# Nanobody variants against a bacterial 6-carboxy-5,6,7,8-tetrahydropterin synthase

A phenylalanine on one of the target's helices was the most distinctive residue of the site, which ran from a helical surface across to neighbouring strands and loops. The target was bacterial 6-carboxy-5,6,7,8-tetrahydropterin synthase, and the binder was a nanobody of 118 residues. All structures and outcomes were computed, and none was measured.

Target sequence: MKKRLTKIELFKQAMNFSAGHFTIFSDSERENLHGHSFSVYVMFEAEVTNNGMTFDYGIYKEIILNICQFLDEVFLLPLKNPYLKIEEFDEYIYALFNGGKEKIPFLKRDVKLLPVRNITVEELSHWFLQQLLVNVQENQEHLIQTIEVKIFSGPGQSGSSFWSKK

Starting binder sequence: EVQLVESGGGVVQPGGSLRLSCAASGFTLGFVLSYWYRQAAGIERELIATIANDGDISYVDSVKGRFTISRDNSENTMYLQMNSLRAEDTGLYYCAREVFTSREFIYWGQGTLVTVSS

Numbering is sequential along each chain and follows no antibody scheme. In the starting model, the binder's CDR3 loop laid F100 and F105 against that phenylalanine, target F70, and against target N66. Binder R97 formed a salt bridge with target E138, and binder D56, in CDR2, formed another with target K80. Framework residues met the target's strands. Each candidate was made by editing the running best, initially the starting binder.

1. The first candidate carried V32N+F100I. Binder V32, in CDR1, had grazed target V134 and E138, while binder F100 had packed against target N66, I67, F70 and Q131, with a backbone hydrogen bond to N66. Introduced into this binder, the pair was a large setback for predicted binding. No reliable pose emerged. Losing the broad aromatic ring may have been responsible, but its effect could not be separated from that of the asparagine.

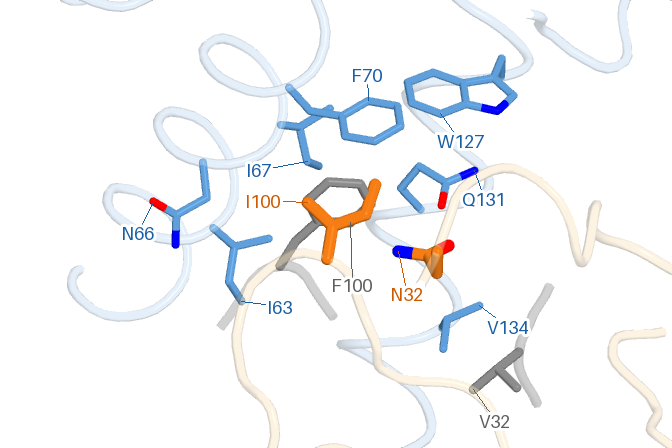
V32N+F100I near target N66, I67, F70, Q131 and V134, with old side chains in gray, new ones in orange and target residues in blue. Here and below, any dashes link polar atoms that lie close in one sampled model; a bond that most other predictions lack is treated as absent in the text.

2. In I57T+E98H, binder I57 in CDR2 had lacked any steady contact, and binder E98 in CDR3 had brushed target F70, W127 and Q131. This variant was predicted to associate more readily than the running best, and both edits were carried forward. Binder H98 packed against target F70, binder T57 lightly touched target K80, and binder L33 gained packing on target P115. An imidazole ring probably suited the aromatic surroundings better than a carboxylate, although neither edit was tested alone.

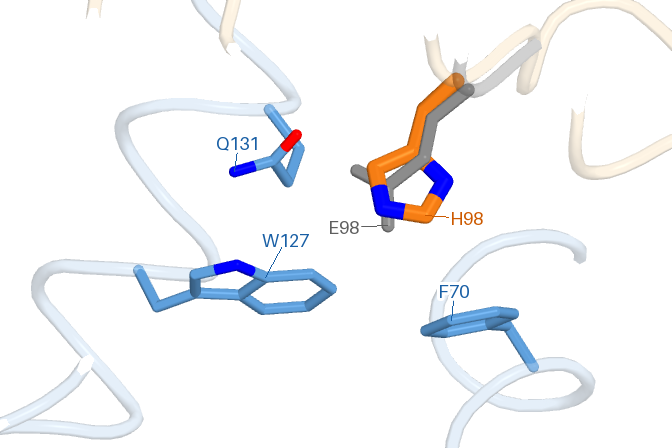
E98H with target F70, W127 and Q131.

3. R97Y replaced the CDR3 arginine that paired with target E138. The variant's computed affinity, compared with that of the running best, was far lower. The binder could not be placed with confidence. Tyrosine has no positive charge to offer a glutamate, so loss of the salt bridge was the likely cause.

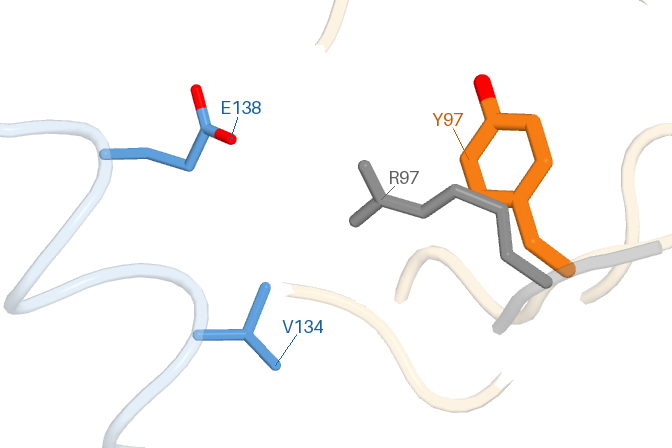
R97Y with target V134 and E138.

4. S102T added a methyl group to a CDR3 residue that made a backbone hydrogen bond to target N66. With this edit in place, the binder was expected to bind better, and it became the running best. The threonine kept the same bond, so the contacts did not explain the gain. Its branched side chain may have steadied the loop.

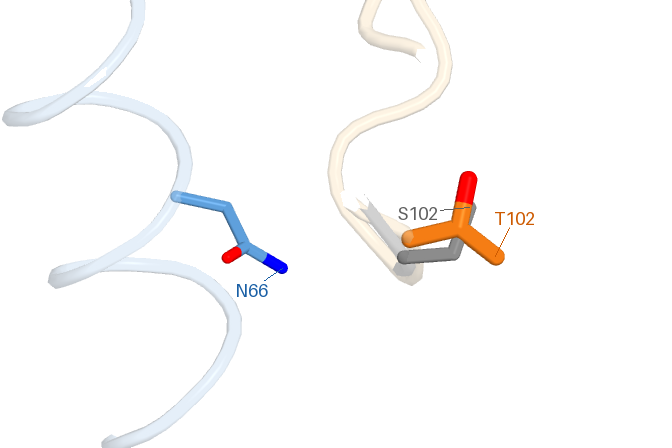
S102T beside target N66.

5. S34M lengthened a CDR1 side chain that had no stable contact with the target. The edit was an improvement for modelled binding and was retained. The methionine also stayed off the target, but binder framework residue E46 gained a salt bridge with target K108. Any benefit was presumably indirect, perhaps through altered packing within the nanobody.

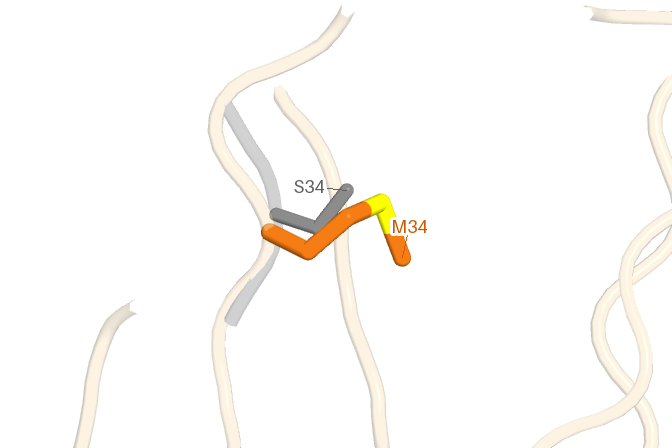
S34M, with no target residue near enough to be drawn.

6. H98G+T102G removed the side chains of CDR3 residues that had, respectively, rested on target F70 and, by this stage, only skimmed target N66. The variant was predicted to associate far less readily than the running best. It yielded no dependable pose. The glycines could have both removed packing and loosened the loop, with the share of each unknown.

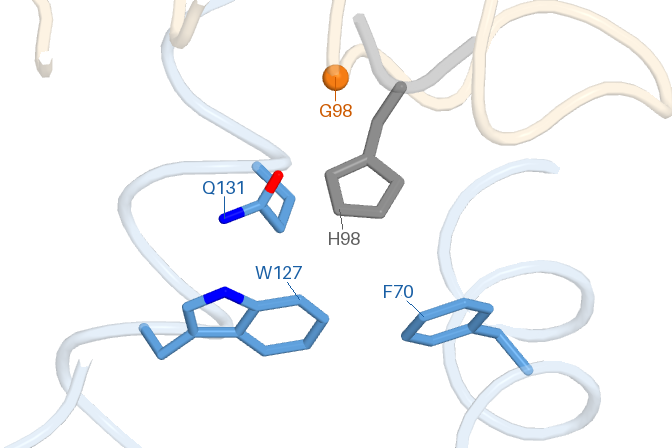
H98G with target F70, W127 and Q131.

7. F105N put a small amide in place of the CDR3 ring lying across target N66, Q69 and F70. The variant's modelled affinity was far lower than that of the running best. The asparagine only grazed target F70, while binder E46 lost its bridge to target K108 and binder F100 lost the packing it had acquired on target W127. A short polar group probably could not cover this stretch of helix.

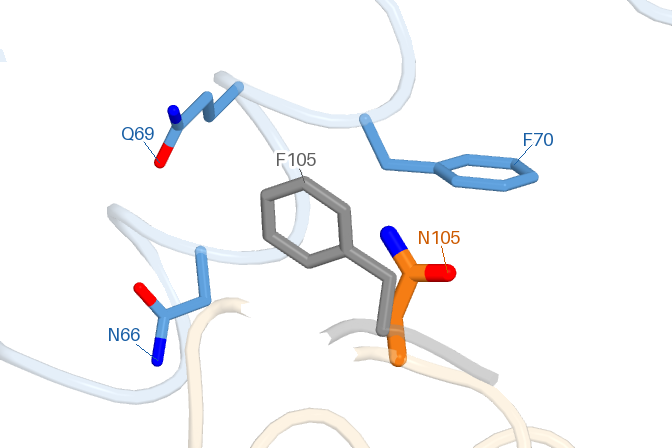
F105N with target N66, Q69 and F70.

8. F31L altered a CDR1 residue in marginal contact with target V134 and Q137. With leucine in place, the binder was expected to bind about as well as before, and the edit was not adopted. The same light contacts persisted, suggesting that the ring contributed little at this edge of the site.

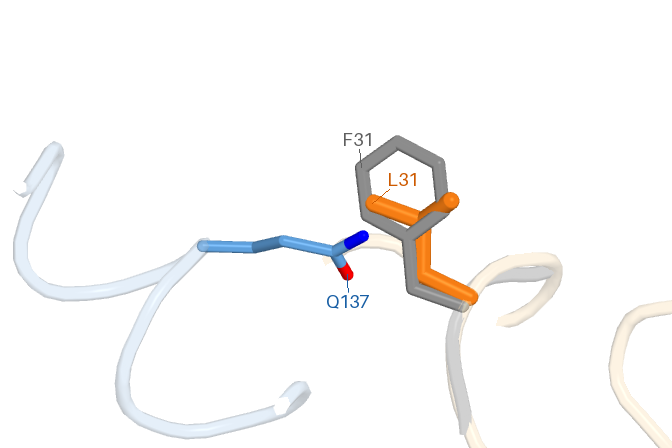
F31L beside target Q137.

9. T101W+F105S changed CDR3 where binder T101 had packed against target I63, and binder F105 against target N66, Q69 and F70. Together the edits were a severe setback for predicted binding. The tryptophan reached target I63, V134, N135 and E138, but the serine held no steady contact. Binder L33 and T50 no longer packed on target P115, and the bridge to target K108 disappeared. The new packing apparently did not offset these losses, although T101W was never assessed alone.

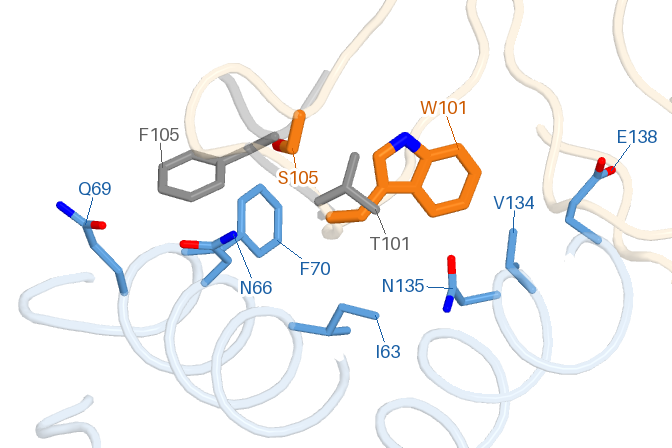
T101W+F105S with target I63, N66, Q69, F70, V134, N135 and E138.

10. H98E+I106A restored the original glutamate where binder H98 packed against target F70, and shortened a CDR3 isoleucine that just reached the same ring. This variant was computed to associate much less readily than the running best. No trustworthy pose was obtained. The result agreed with a preference for histidine at binder position 98, but the alanine might also have been costly.

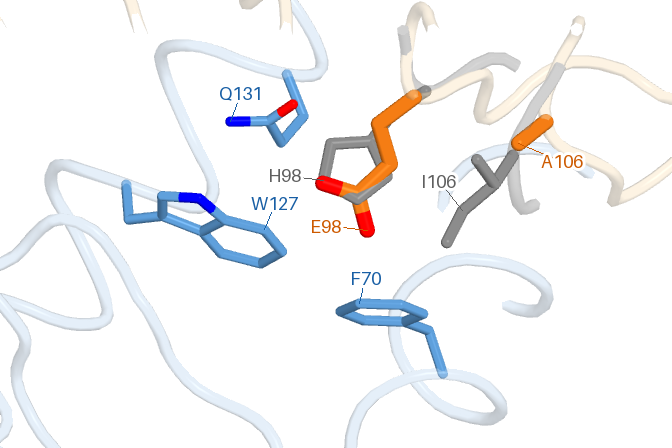
H98E+I106A with target F70, W127 and Q131.

11. F105Y added a hydroxyl to the binder ring that covered target N66, Q69 and F70. Predicted affinity fell far below that of the running best. The tyrosine packed against the same residues, although the bridge from binder E46 to target K108 was lost. Local contacts did not account for so large a drop; the hydroxyl may have been costly to bury or may have nudged the pose.

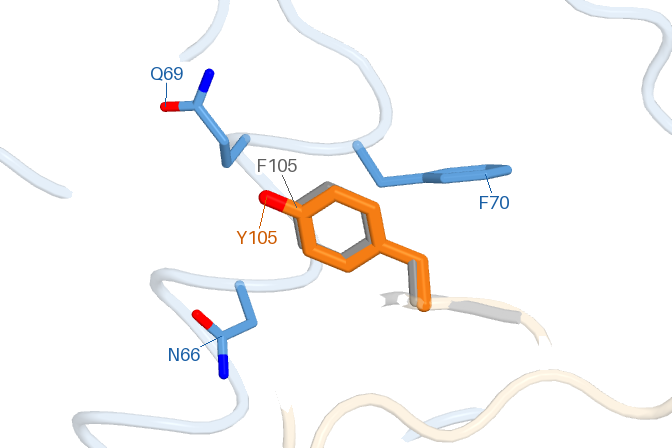
F105Y with target N66, Q69 and F70.

12. F105I exchanged that same ring on target N66, Q69 and F70 for a branched aliphatic group. With isoleucine in place, the binder was expected to bind far worse. The new residue made no lasting contact, and the pose shifted. Binder F100 traded its backbone hydrogen bond with target N66 for one with target N135, binder N53 and S58 engaged target Q130 and L79 respectively, and both the bridge to target K108 and the packing of binder T50 on target P115 were lost. Hydrophobicity alone seemed insufficient here.

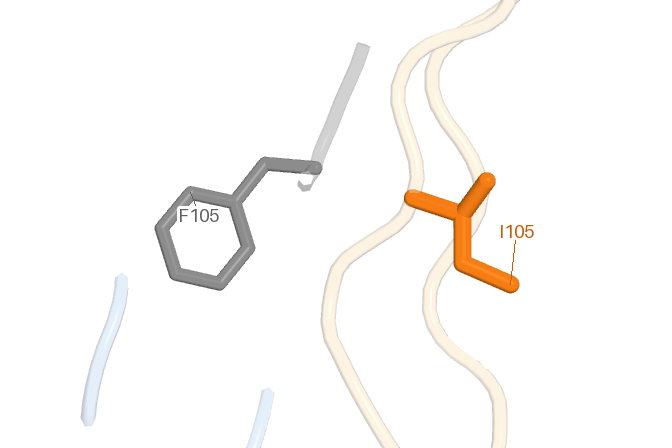
F105I, with the old binder laid onto the new pose and no target residue close enough to be drawn.

13. F105P placed proline at the CDR3 position facing target N66, Q69 and F70. The edit was a major setback for computed binding. Proline kept only the packing on target F70, and binder F100 no longer packed against target W127. The small, puckered ring probably covered too little surface and may also have distorted the loop.

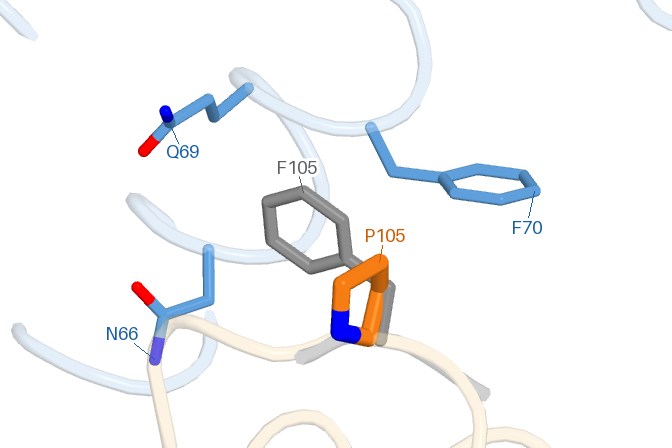
F105P with target N66, Q69 and F70.

14. In Y59L+I106T, binder Y59 in CDR2 had lightly touched target L79, and binder I106 had brushed target F70. The variant was modelled as associating far less readily than the running best. Neither new residue held a steady contact, although binder S58 gained packing on target L79. Such small changes explained the drop poorly, and one or both original residues may have supported the binder's own shape.

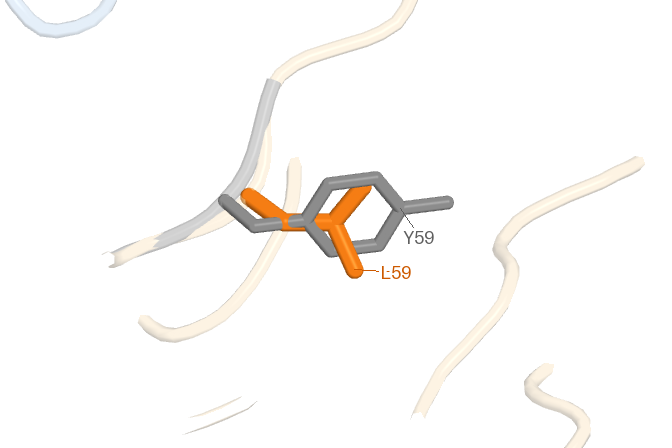
Y59L, with no target residue near enough to be drawn.

15. F31Y+R97S altered both the CDR1 ring that skimmed target V134 and Q137 and the CDR3 arginine bridged to target E138. The variant's expected affinity was far lower than that of the running best. Its placement on the target was unresolved. As with R97Y, removal of the positive charge was a plausible cause, though a contribution from F31Y could not be excluded.

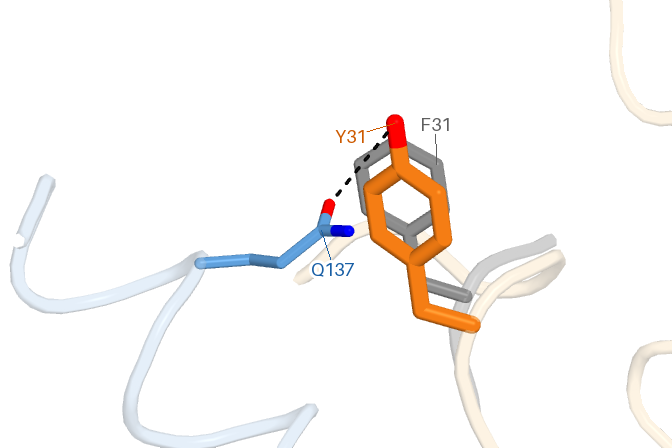
F31Y beside target Q137.

16. V32F enlarged a CDR1 residue that by now packed against target V134. With phenylalanine in place, the binder was predicted to bind much worse. The ring contacted target V134 and E138, but neighbouring binder L33 lost its packing on target P115. The extra bulk may have displaced CDR1 even as it widened the local contact.

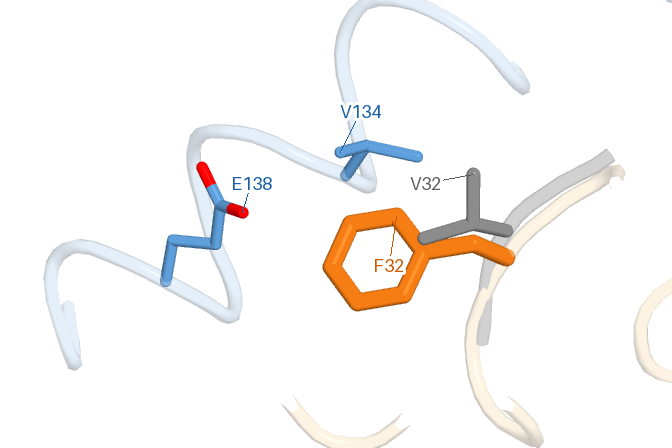
V32F with target V134 and E138.

17. F105W substituted a larger ring system for the binder phenylalanine on target N66, Q69 and F70. The edit was roughly neutral for predicted binding, and the running best was unchanged. Tryptophan preserved the packing on those residues. Taken with the other substitutions, this suggested a need for a broad aromatic face without tyrosine's projecting hydroxyl.

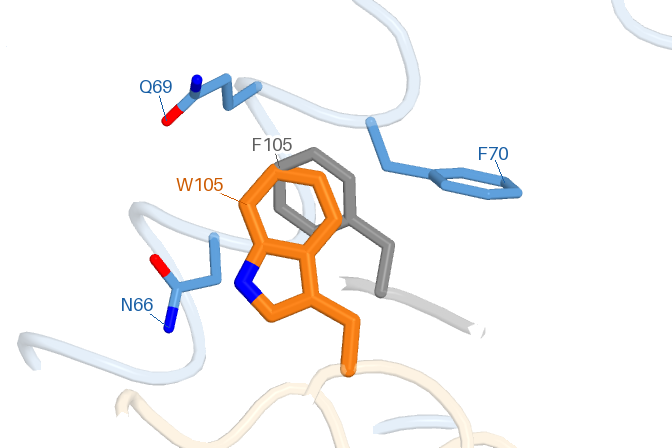
F105W with target N66, Q69 and F70.

18. Y35W enlarged a CDR1 aromatic residue that had only glancing contact with target W127. This variant was predicted to associate far less readily than the running best. With no credible pose, contacts offered no explanation. The indole may have crowded nearby binder residues, or the tyrosine hydroxyl may have had a structural role.

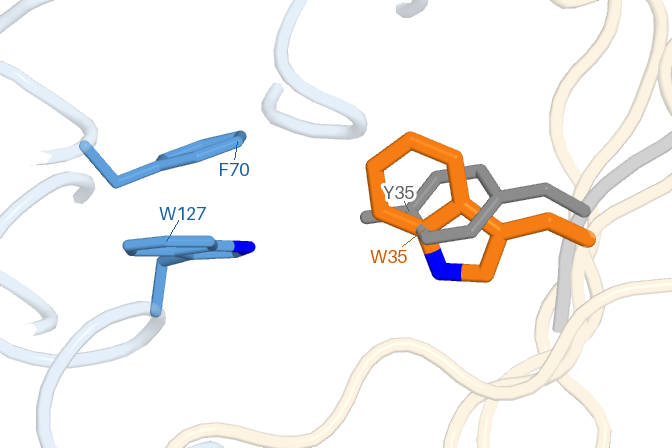
Y35W with target F70 and W127.

The best design overall was the fifth candidate, which carried S34M+I57T+E98H+S102T. Its predicted binding was far better than that of the starting binder, and its interface was modelled with confidence.

Final binder sequence: EVQLVESGGGVVQPGGSLRLSCAASGFTLGFVLMYWYRQAAGIERELIATIANDGDTSYVDSVKGRFTISRDNSENTMYLQMNSLRAEDTGLYYCARHVFTTREFIYWGQGTLVTVSS

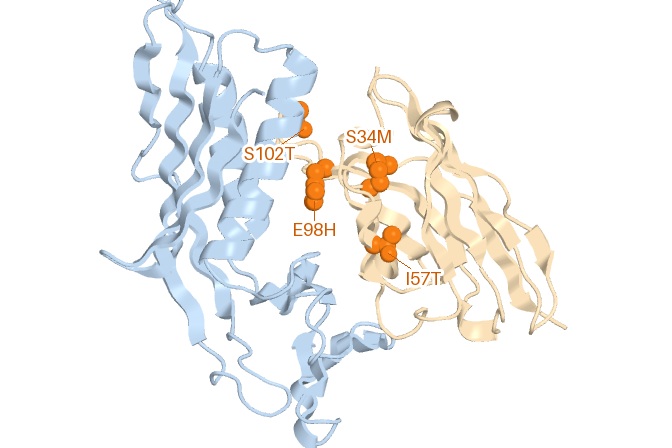
The whole final complex, with the target in pale blue, the binder in pale orange and the side chains that differ from the start as orange spheres.

The predictions favored a binder that gathered CDR3 rings around target F70. Binder position 105 needed phenylalanine or tryptophan to span target N66, Q69 and F70. Binder F100 covered target N66, I67, F70, W127 and Q131, and binder H98 also leaned on F70, although the evidence for both came from paired edits. Arginine at binder position 97 was favored opposite target E138. Threonine at binder position 102 and methionine at 34 each helped, probably by shaping the binder itself.

Around this centre, binder V32 met target V134, binder T101 met target I63, and binder L33 and T50 met target P115. Binder E46 and D56 paired with target K108 and K80, binder L47 packed on target L113, and binder D61 hydrogen-bonded to the backbone of target I86, although these last positions were never varied.

The predictions argued against small, aliphatic or hydroxyl-bearing residues at binder position 105, loss of the charge at 97, paired glycines at 98 and 102, and added bulk at 32 or 35. They also counselled caution at binder Y59 and I106, whose light contacts were no assurance that they could be replaced.